Scientist: The target is an outer membrane protein beta-barrel domain-containing protein from Sphingomonadaceae, and the binder is a 68-residue minibinder.
Target sequence: MRFLIAVAAGAMLSTPAYAQSFPGARIEANLGWDHLAGKVTYEDSAFPEDNFKLKDNTDGVLYGVTIGYDMKVAERIYLGIEGSADFTDNKKCSEVFGEDRACFKAKRNLAAGVRLGGGLSKSDLVYVGAAYVNGRATISYDDNLDPSNDFSYSDNRDGYRLSAGLEHRVSGNVFTKLEYRYSDYKDYKASAGTESASLGFDRHQVVAGIGARF
Starting binder sequence: DDDVLDRARRLFFAAMREMISRGGPKERPFRKLYSFFQRVFDEAKKKKDDDDLDDVFFFFFAVFFIIV

Colleague: Both the structures and the binding outcomes we discuss are computed from models of the two proteins together; none is measured.

Scientist: Trial 1 makes two mutations in the starting binder, L11I in helix 1 and L33I in helix 2. Leu11 packs against the target's Phe97, Tyr141 and Phe151, and Leu33 against its Phe52. Should the pair go into the affinity-maturation round?

Colleague: Yes; together they are predicted to boost binding by a large margin, so both carry forward. Ile11 keeps only Tyr141, and Ile33 stays on Phe52, so the direct contacts don't explain the gain. Elsewhere, the binder's Phe12 now reaches the target's Ile139 and Phe151, and the backbone of Asp54 hydrogen-bonds to Tyr153. Those additions may help, but the trial can't say which mutation deserves the credit.

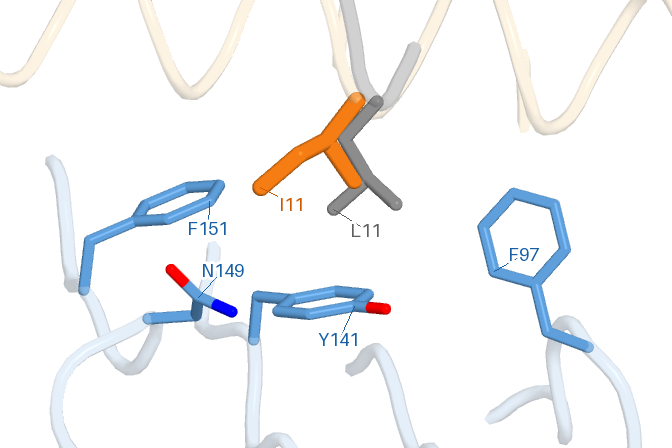
L11I, with the old side chain in gray, the new one in orange and the target's Phe97, Tyr141, Asn149 and Phe151 in blue. Each close-up shows one of several predicted models, with close polar atoms joined by dashes; the description keeps to bonds found in a majority of the models.

Scientist: Trial 2 puts F36L into the running best. Phe36, in helix 2, lies across the target's Tyr42, Ala190, Ser191, Ala192, Glu195, Ser196 and Ala197. Judge the variant: does binding to the target drop?

Colleague: No, predicted binding holds steady, and the running best keeps Phe36. Leu36 gives up Ala190 and Ser191 but still covers the other five residues. A likely reading is that a fairly large nonpolar side chain is enough here, with or without an aromatic ring.

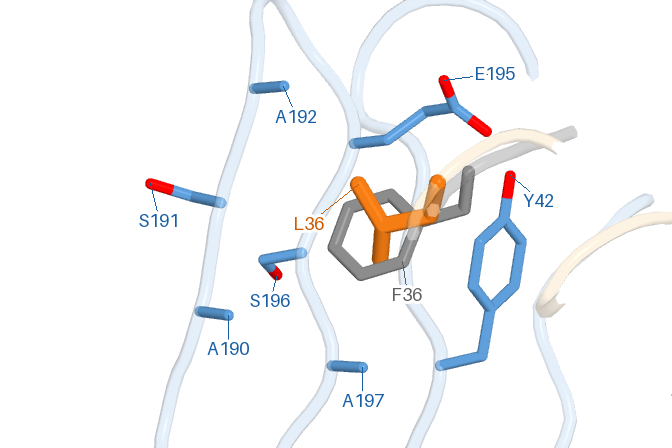
F36L beside the target's Tyr42, Ala190, Ser191, Ala192, Glu195, Ser196 and Ala197.

Scientist: Trial 3 combines K32R in helix 2 with I66E in helix 3. Lys32 packs on the target's Tyr42, Asp50 and Phe52 and forms a salt bridge with Asp50. Ile66 sits against Gly38, Val40, Leu54, Lys55 and Asp56. Do these mutations make the binder–target association less stable?

Colleague: Yes, the association is predicted to become much less stable, so neither is kept. Arg32 forms salt bridges with the target's Asp44, Asp50 and Glu195, yet the design still falls far behind. Glu66 keeps only Leu54 and Asp56, and Asp56 carries the same negative charge. That repulsion, plus the lost nonpolar packing, is the likelier problem, though the two mutations aren't tested apart.

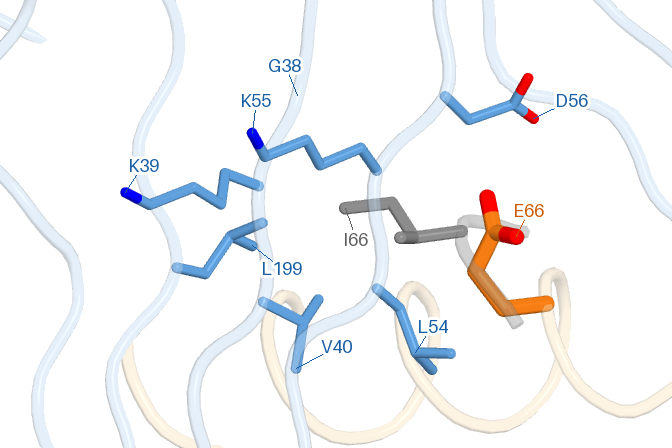
I66E beside the target's Gly38, Lys39, Val40, Leu54, Lys55, Asp56 and Leu199.

Scientist: Trial 4 tries the opposite charge at that position, I66K, together with A62P, also in helix 3. Ala62 packs on the target's Phe104, and Ile66 has the contacts just described. Should this pair go into the next round?

Colleague: No; it is predicted to undermine binding severely, and the running best stands. Lys66 retains only Leu54, while Pro62 loses Phe104 and merely grazes Val40. Lysine avoids the clash of like charges with Asp56, so the loss of nonpolar packing may matter at 66 whichever charge replaces it. Proline also tends to disrupt helices, so the blame can't be divided.

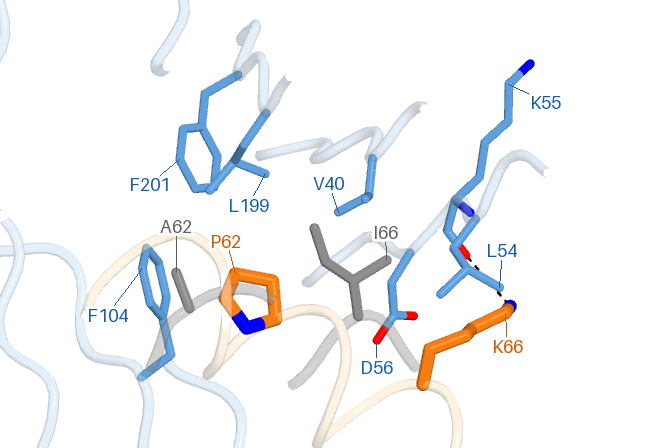
I66K and A62P beside the target's Val40, Leu54, Lys55, Asp56, Phe104, Leu199 and Phe201.

Scientist: Trial 5 is D55T, in helix 3. Asp55 forms a salt bridge with the target's Arg157, but it also sits near the like-charged Asp155. How does the variant look: does binding drop?

Colleague: Yes, it is predicted to drop clearly, and Asp55 stays. Thr55 packs on the target's Tyr188 but has no charge to pair with Arg157. Losing that salt bridge probably costs more than easing the repulsion from Asp155 gains.

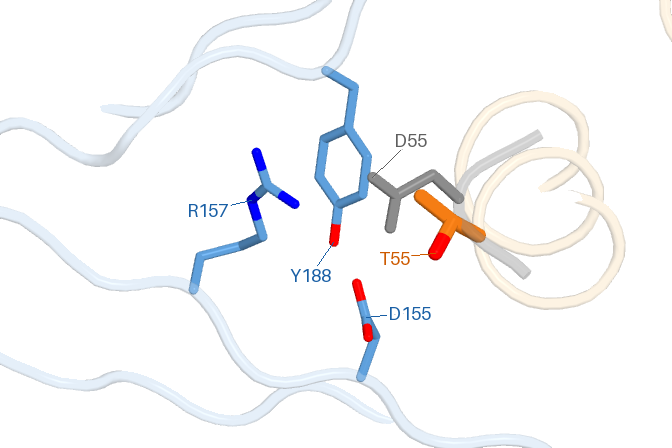
D55T beside the target's Asp155, Arg157 and Tyr188.

Scientist: Trial 6 is F59I, in the same helix. Phe59 packs on the target's Tyr188, Lys189, Ala190, Ala197, Ser198 and Leu199. Does the mutation make the association less stable?

Colleague: Yes, much less stable by prediction, so Phe59 remains. Ile59 touches all of those residues except Leu199, so the contact list alone understates the loss. Isoleucine is smaller and has no aromatic ring, and probably fills the site less well.

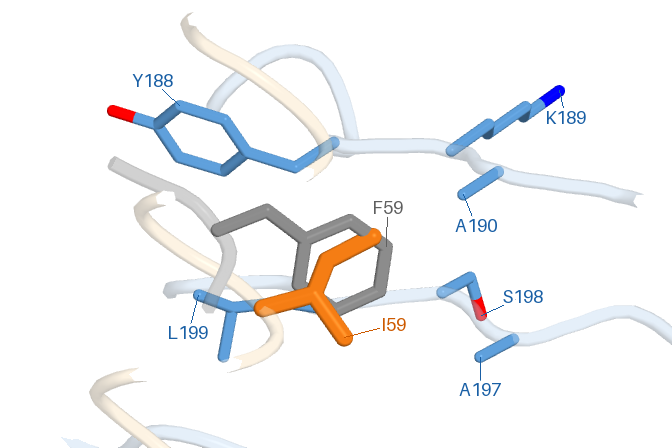
F59I beside the target's Tyr188, Lys189, Ala190, Ala197, Ser198 and Leu199.

Scientist: Trial 7 is E43V, in helix 2, where Glu43 packs on the target's Ala192. Is it one for the affinity-maturation round?

Colleague: Optional; predicted binding seems unaffected, and the running best keeps Glu43. Val43 has no lasting contact with the target, and the binder's Phe36 also loses Ala192. Since binding hardly responds, the glutamate's contact probably contributes little.

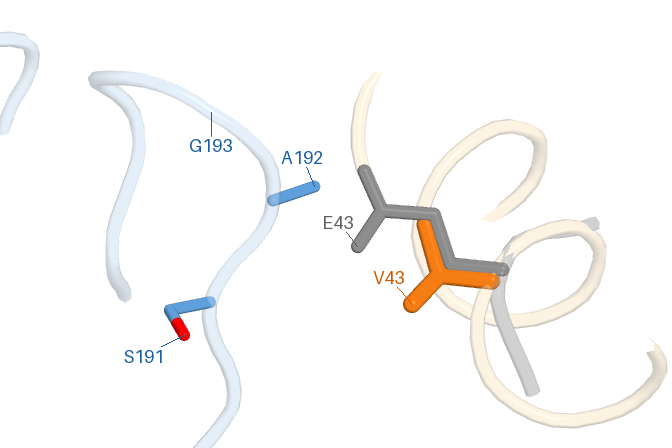
E43V beside the target's Ser191, Ala192 and Gly193.

Scientist: Trial 8 pairs F59L with I67L, both in helix 3. Phe59 has the broad contacts listed for trial 6, and Ile67 packs on the target's Leu54. Does binding to the target drop with this pair?

Colleague: Yes, a large drop is predicted, and neither mutation is adopted. Leu59 holds Ala190, Ala197, Ser198 and Leu199 but loses Tyr188 and Lys189. Leu67 still rests on Leu54. The smaller, non-aromatic residue at 59 is the likelier cause, in line with F59I, but I67L can't be cleared.

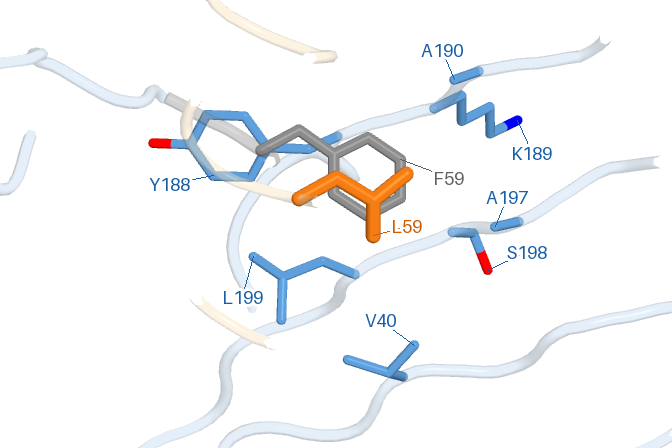
F59L beside the target's Val40, Tyr188, Lys189, Ala190, Ala197, Ser198 and Leu199.

Scientist: Trial 9 has F59L again, now with E43Q in helix 2. Glu43 starts on the target's Ala192, and Phe59 on its usual six residues. Is the association less stable with both?

Colleague: Yes, it is predicted to be less stable, so the running best is unchanged. The side chain of Gln43 hydrogen-bonds to the backbone of the target's Ser191, but Leu59 keeps only Ala197, Ser198 and Leu199. The new hydrogen bond evidently doesn't rescue the design, and the reduced packing at 59 is again a plausible cause.

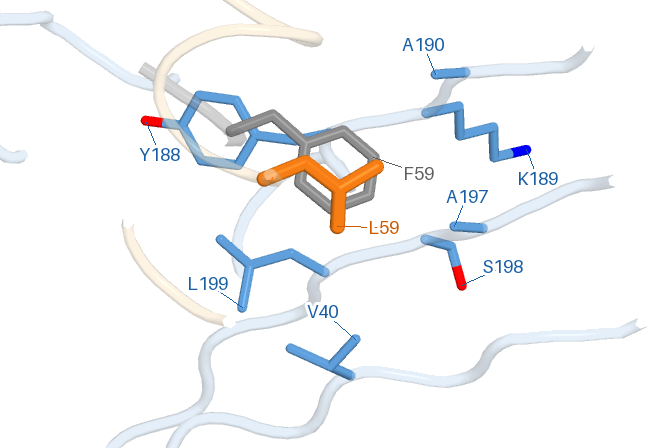
F59L, from the trial that also carries E43Q, beside the target's Val40, Tyr188, Lys189, Ala190, Ala197, Ser198 and Leu199.

Scientist: Trial 10 is L5D, in helix 1. Leu5 packs on the target's Tyr153. Should it go forward?

Colleague: No; it is predicted to weaken binding, and Leu5 stays. Asp5 hydrogen-bonds to Tyr153 in place of the nonpolar packing. A likely reason is that the charged side chain must give up water near an aromatic residue, and one hydrogen bond doesn't repay that.

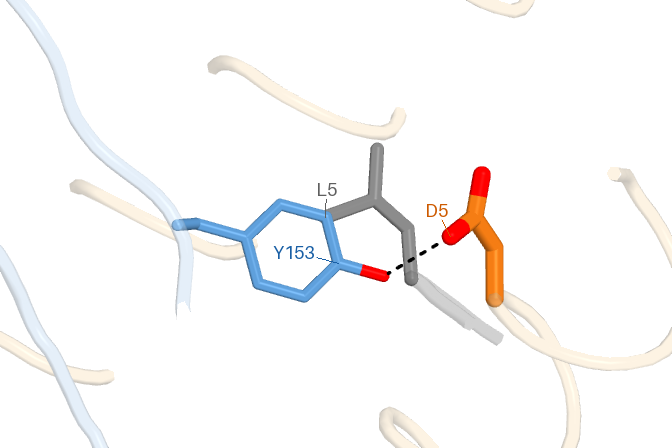
L5D beside the target's Tyr153.

Scientist: Trial 11 is V68Q, at the binder's last residue, in a loop. Val68 only brushes the target's Lys92 and Ser94. Judge this one: does binding drop?

Colleague: Yes, the prediction is a clear drop, and Val68 is retained. Gln68 gains a hydrogen bond to Ser94, so its own contacts don't explain the result. Several helix 1 contacts disappear in the same model, including Leu5 on Tyr153 and Ala14 on Phe97, but why they should is unclear.

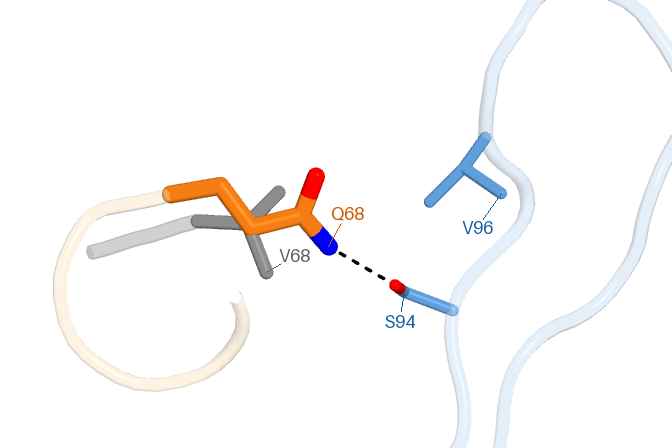
V68Q beside the target's Ser94 and Val96.

Scientist: Trial 12 joins A14G in helix 1 with F58L in helix 3. Ala14 packs on the target's Phe97. Phe58 packs on Phe104, Ala137, Ile139, Tyr153, Ser154, Asp155 and Tyr188. Does the pair make the association less stable?

Colleague: Yes, less stable by prediction, and neither is carried forward. Gly14 has almost no hold on Phe97, and Leu58 loses Phe104, Ala137 and Ser154. Both side chains shrink, so less packing is the probable cause, with the shares unknown.

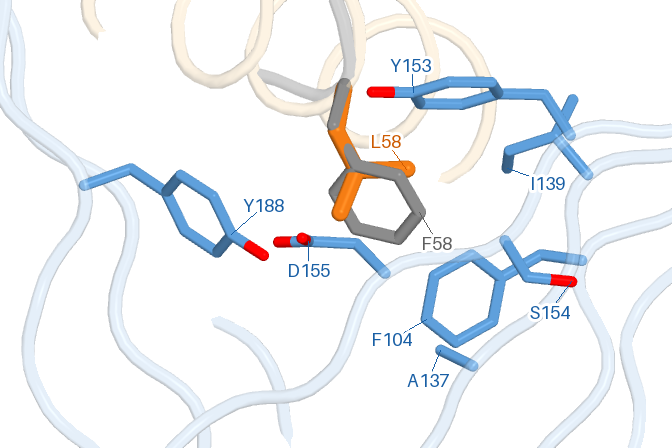
F58L beside the target's Phe104, Ala137, Ile139, Tyr153, Ser154, Asp155 and Tyr188.

Scientist: Trial 13 repeats F58L, this time with F36M in helix 2. Both phenylalanines start with the wide contacts already described. Is this pair worth taking into the next round?

Colleague: No; it is predicted to undermine binding badly, so both phenylalanines stay. Met36 loses only Ala192, while Leu58 is left with Ile139 and Asp155. As F36L is predicted to be harmless, the thinner packing at 58 is the likelier cause, but F36M isn't tested alone.

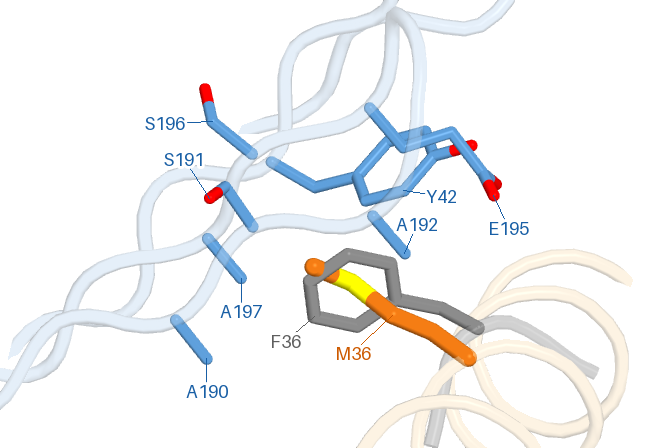
F36M beside the target's Tyr42, Ala190, Ser191, Ala192, Glu195, Ser196 and Ala197.

Scientist: Trial 14 is K32L, in helix 2. Lys32 packs on the target's Tyr42, Asp50 and Phe52 and has its salt bridge with Asp50. Does binding drop when leucine replaces it?

Colleague: No, it is predicted to climb clearly, and K32L joins the running best. Leu32 touches the same three residues without the salt bridge. A nonpolar side chain probably suits Tyr42 and Phe52 better, and the binder's Arg28 can still pair with Asp50.

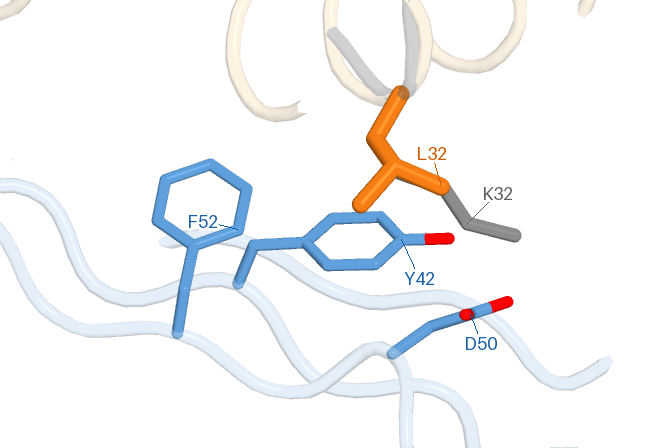
K32L beside the target's Tyr42, Asp50 and Phe52.

Scientist: Trial 15 puts A8D into that new running best. Ala8, in helix 1, packs on the target's Phe151. Does the mutation make the association less stable?

Colleague: Yes, it is predicted to be less stable, so Ala8 stays. Asp8 touches Phe151 and Tyr153 and hydrogen-bonds to Tyr153. As with L5D, placing a charge beside aromatic residues probably costs more than the hydrogen bond returns.

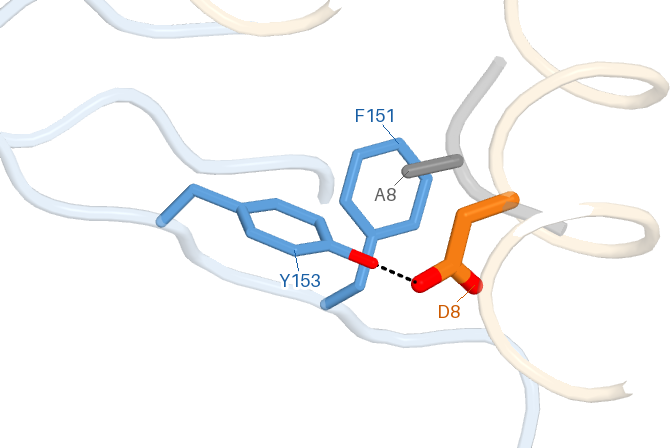
A8D beside the target's Phe151 and Tyr153.

Scientist: Which design stands as the overall best?

Colleague: The one from trial 14, carrying L11I, L33I and K32L. It is predicted to bind far better than the starting design.
Final binder sequence: DDDVLDRARRIFFAAMREMISRGGPKERPFRLIYSFFQRVFDEAKKKKDDDDLDDVFFFFFAVFFIIV

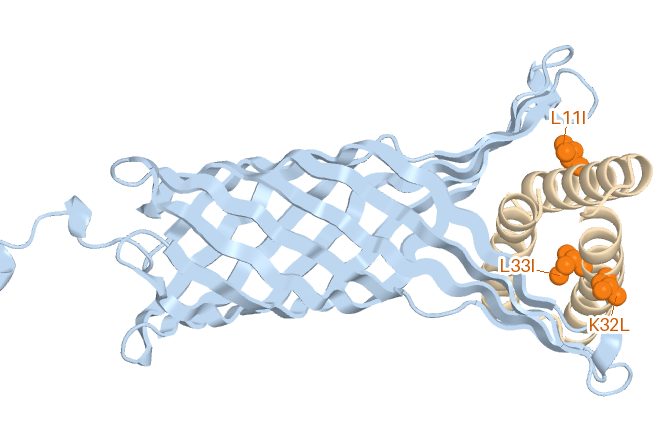
The whole final complex, with the target in pale blue, the binder in pale orange and the side chains that differ from the start as orange spheres.

Scientist: So what does this target want from a binder?

Colleague: The predictions favor a largely nonpolar face with a few well-placed charges. In helix 3, they favor phenylalanine at 59, where both isoleucine and leucine accompany losses. Phenylalanine also looks best at 58, though leucine there is tested only alongside other mutations. Position 66 appears to want a nonpolar side chain against the target's Val40 and Leu54; both charged versions do badly, each with a partner mutation.

Scientist: And the other two helices?

Colleague: In helix 1, the predictions favor keeping Leu5 and Ala8 nonpolar beside Tyr153 and Phe151. In helix 2, they favor leucine over lysine at 32, against Tyr42 and Phe52. Position 36 accepts phenylalanine or leucine, and 43 tolerates valine. Isoleucine at 11 and 33 is favored only as a pair.

Scientist: Where does charge belong, and what should be avoided?

Colleague: Asp55 is worth keeping opposite the target's Arg157. In the final model, Arg28 also pairs with Asp50 and Arg39 with Glu195, though neither arginine is tested by mutation. What the predictions disfavor is charge in the nonpolar contacts at 5, 8 and 66, and smaller side chains at 59 and probably 58. A new hydrogen bond is no guarantee either: L5D, V68Q and A8D each gain one and are still predicted to bind less well.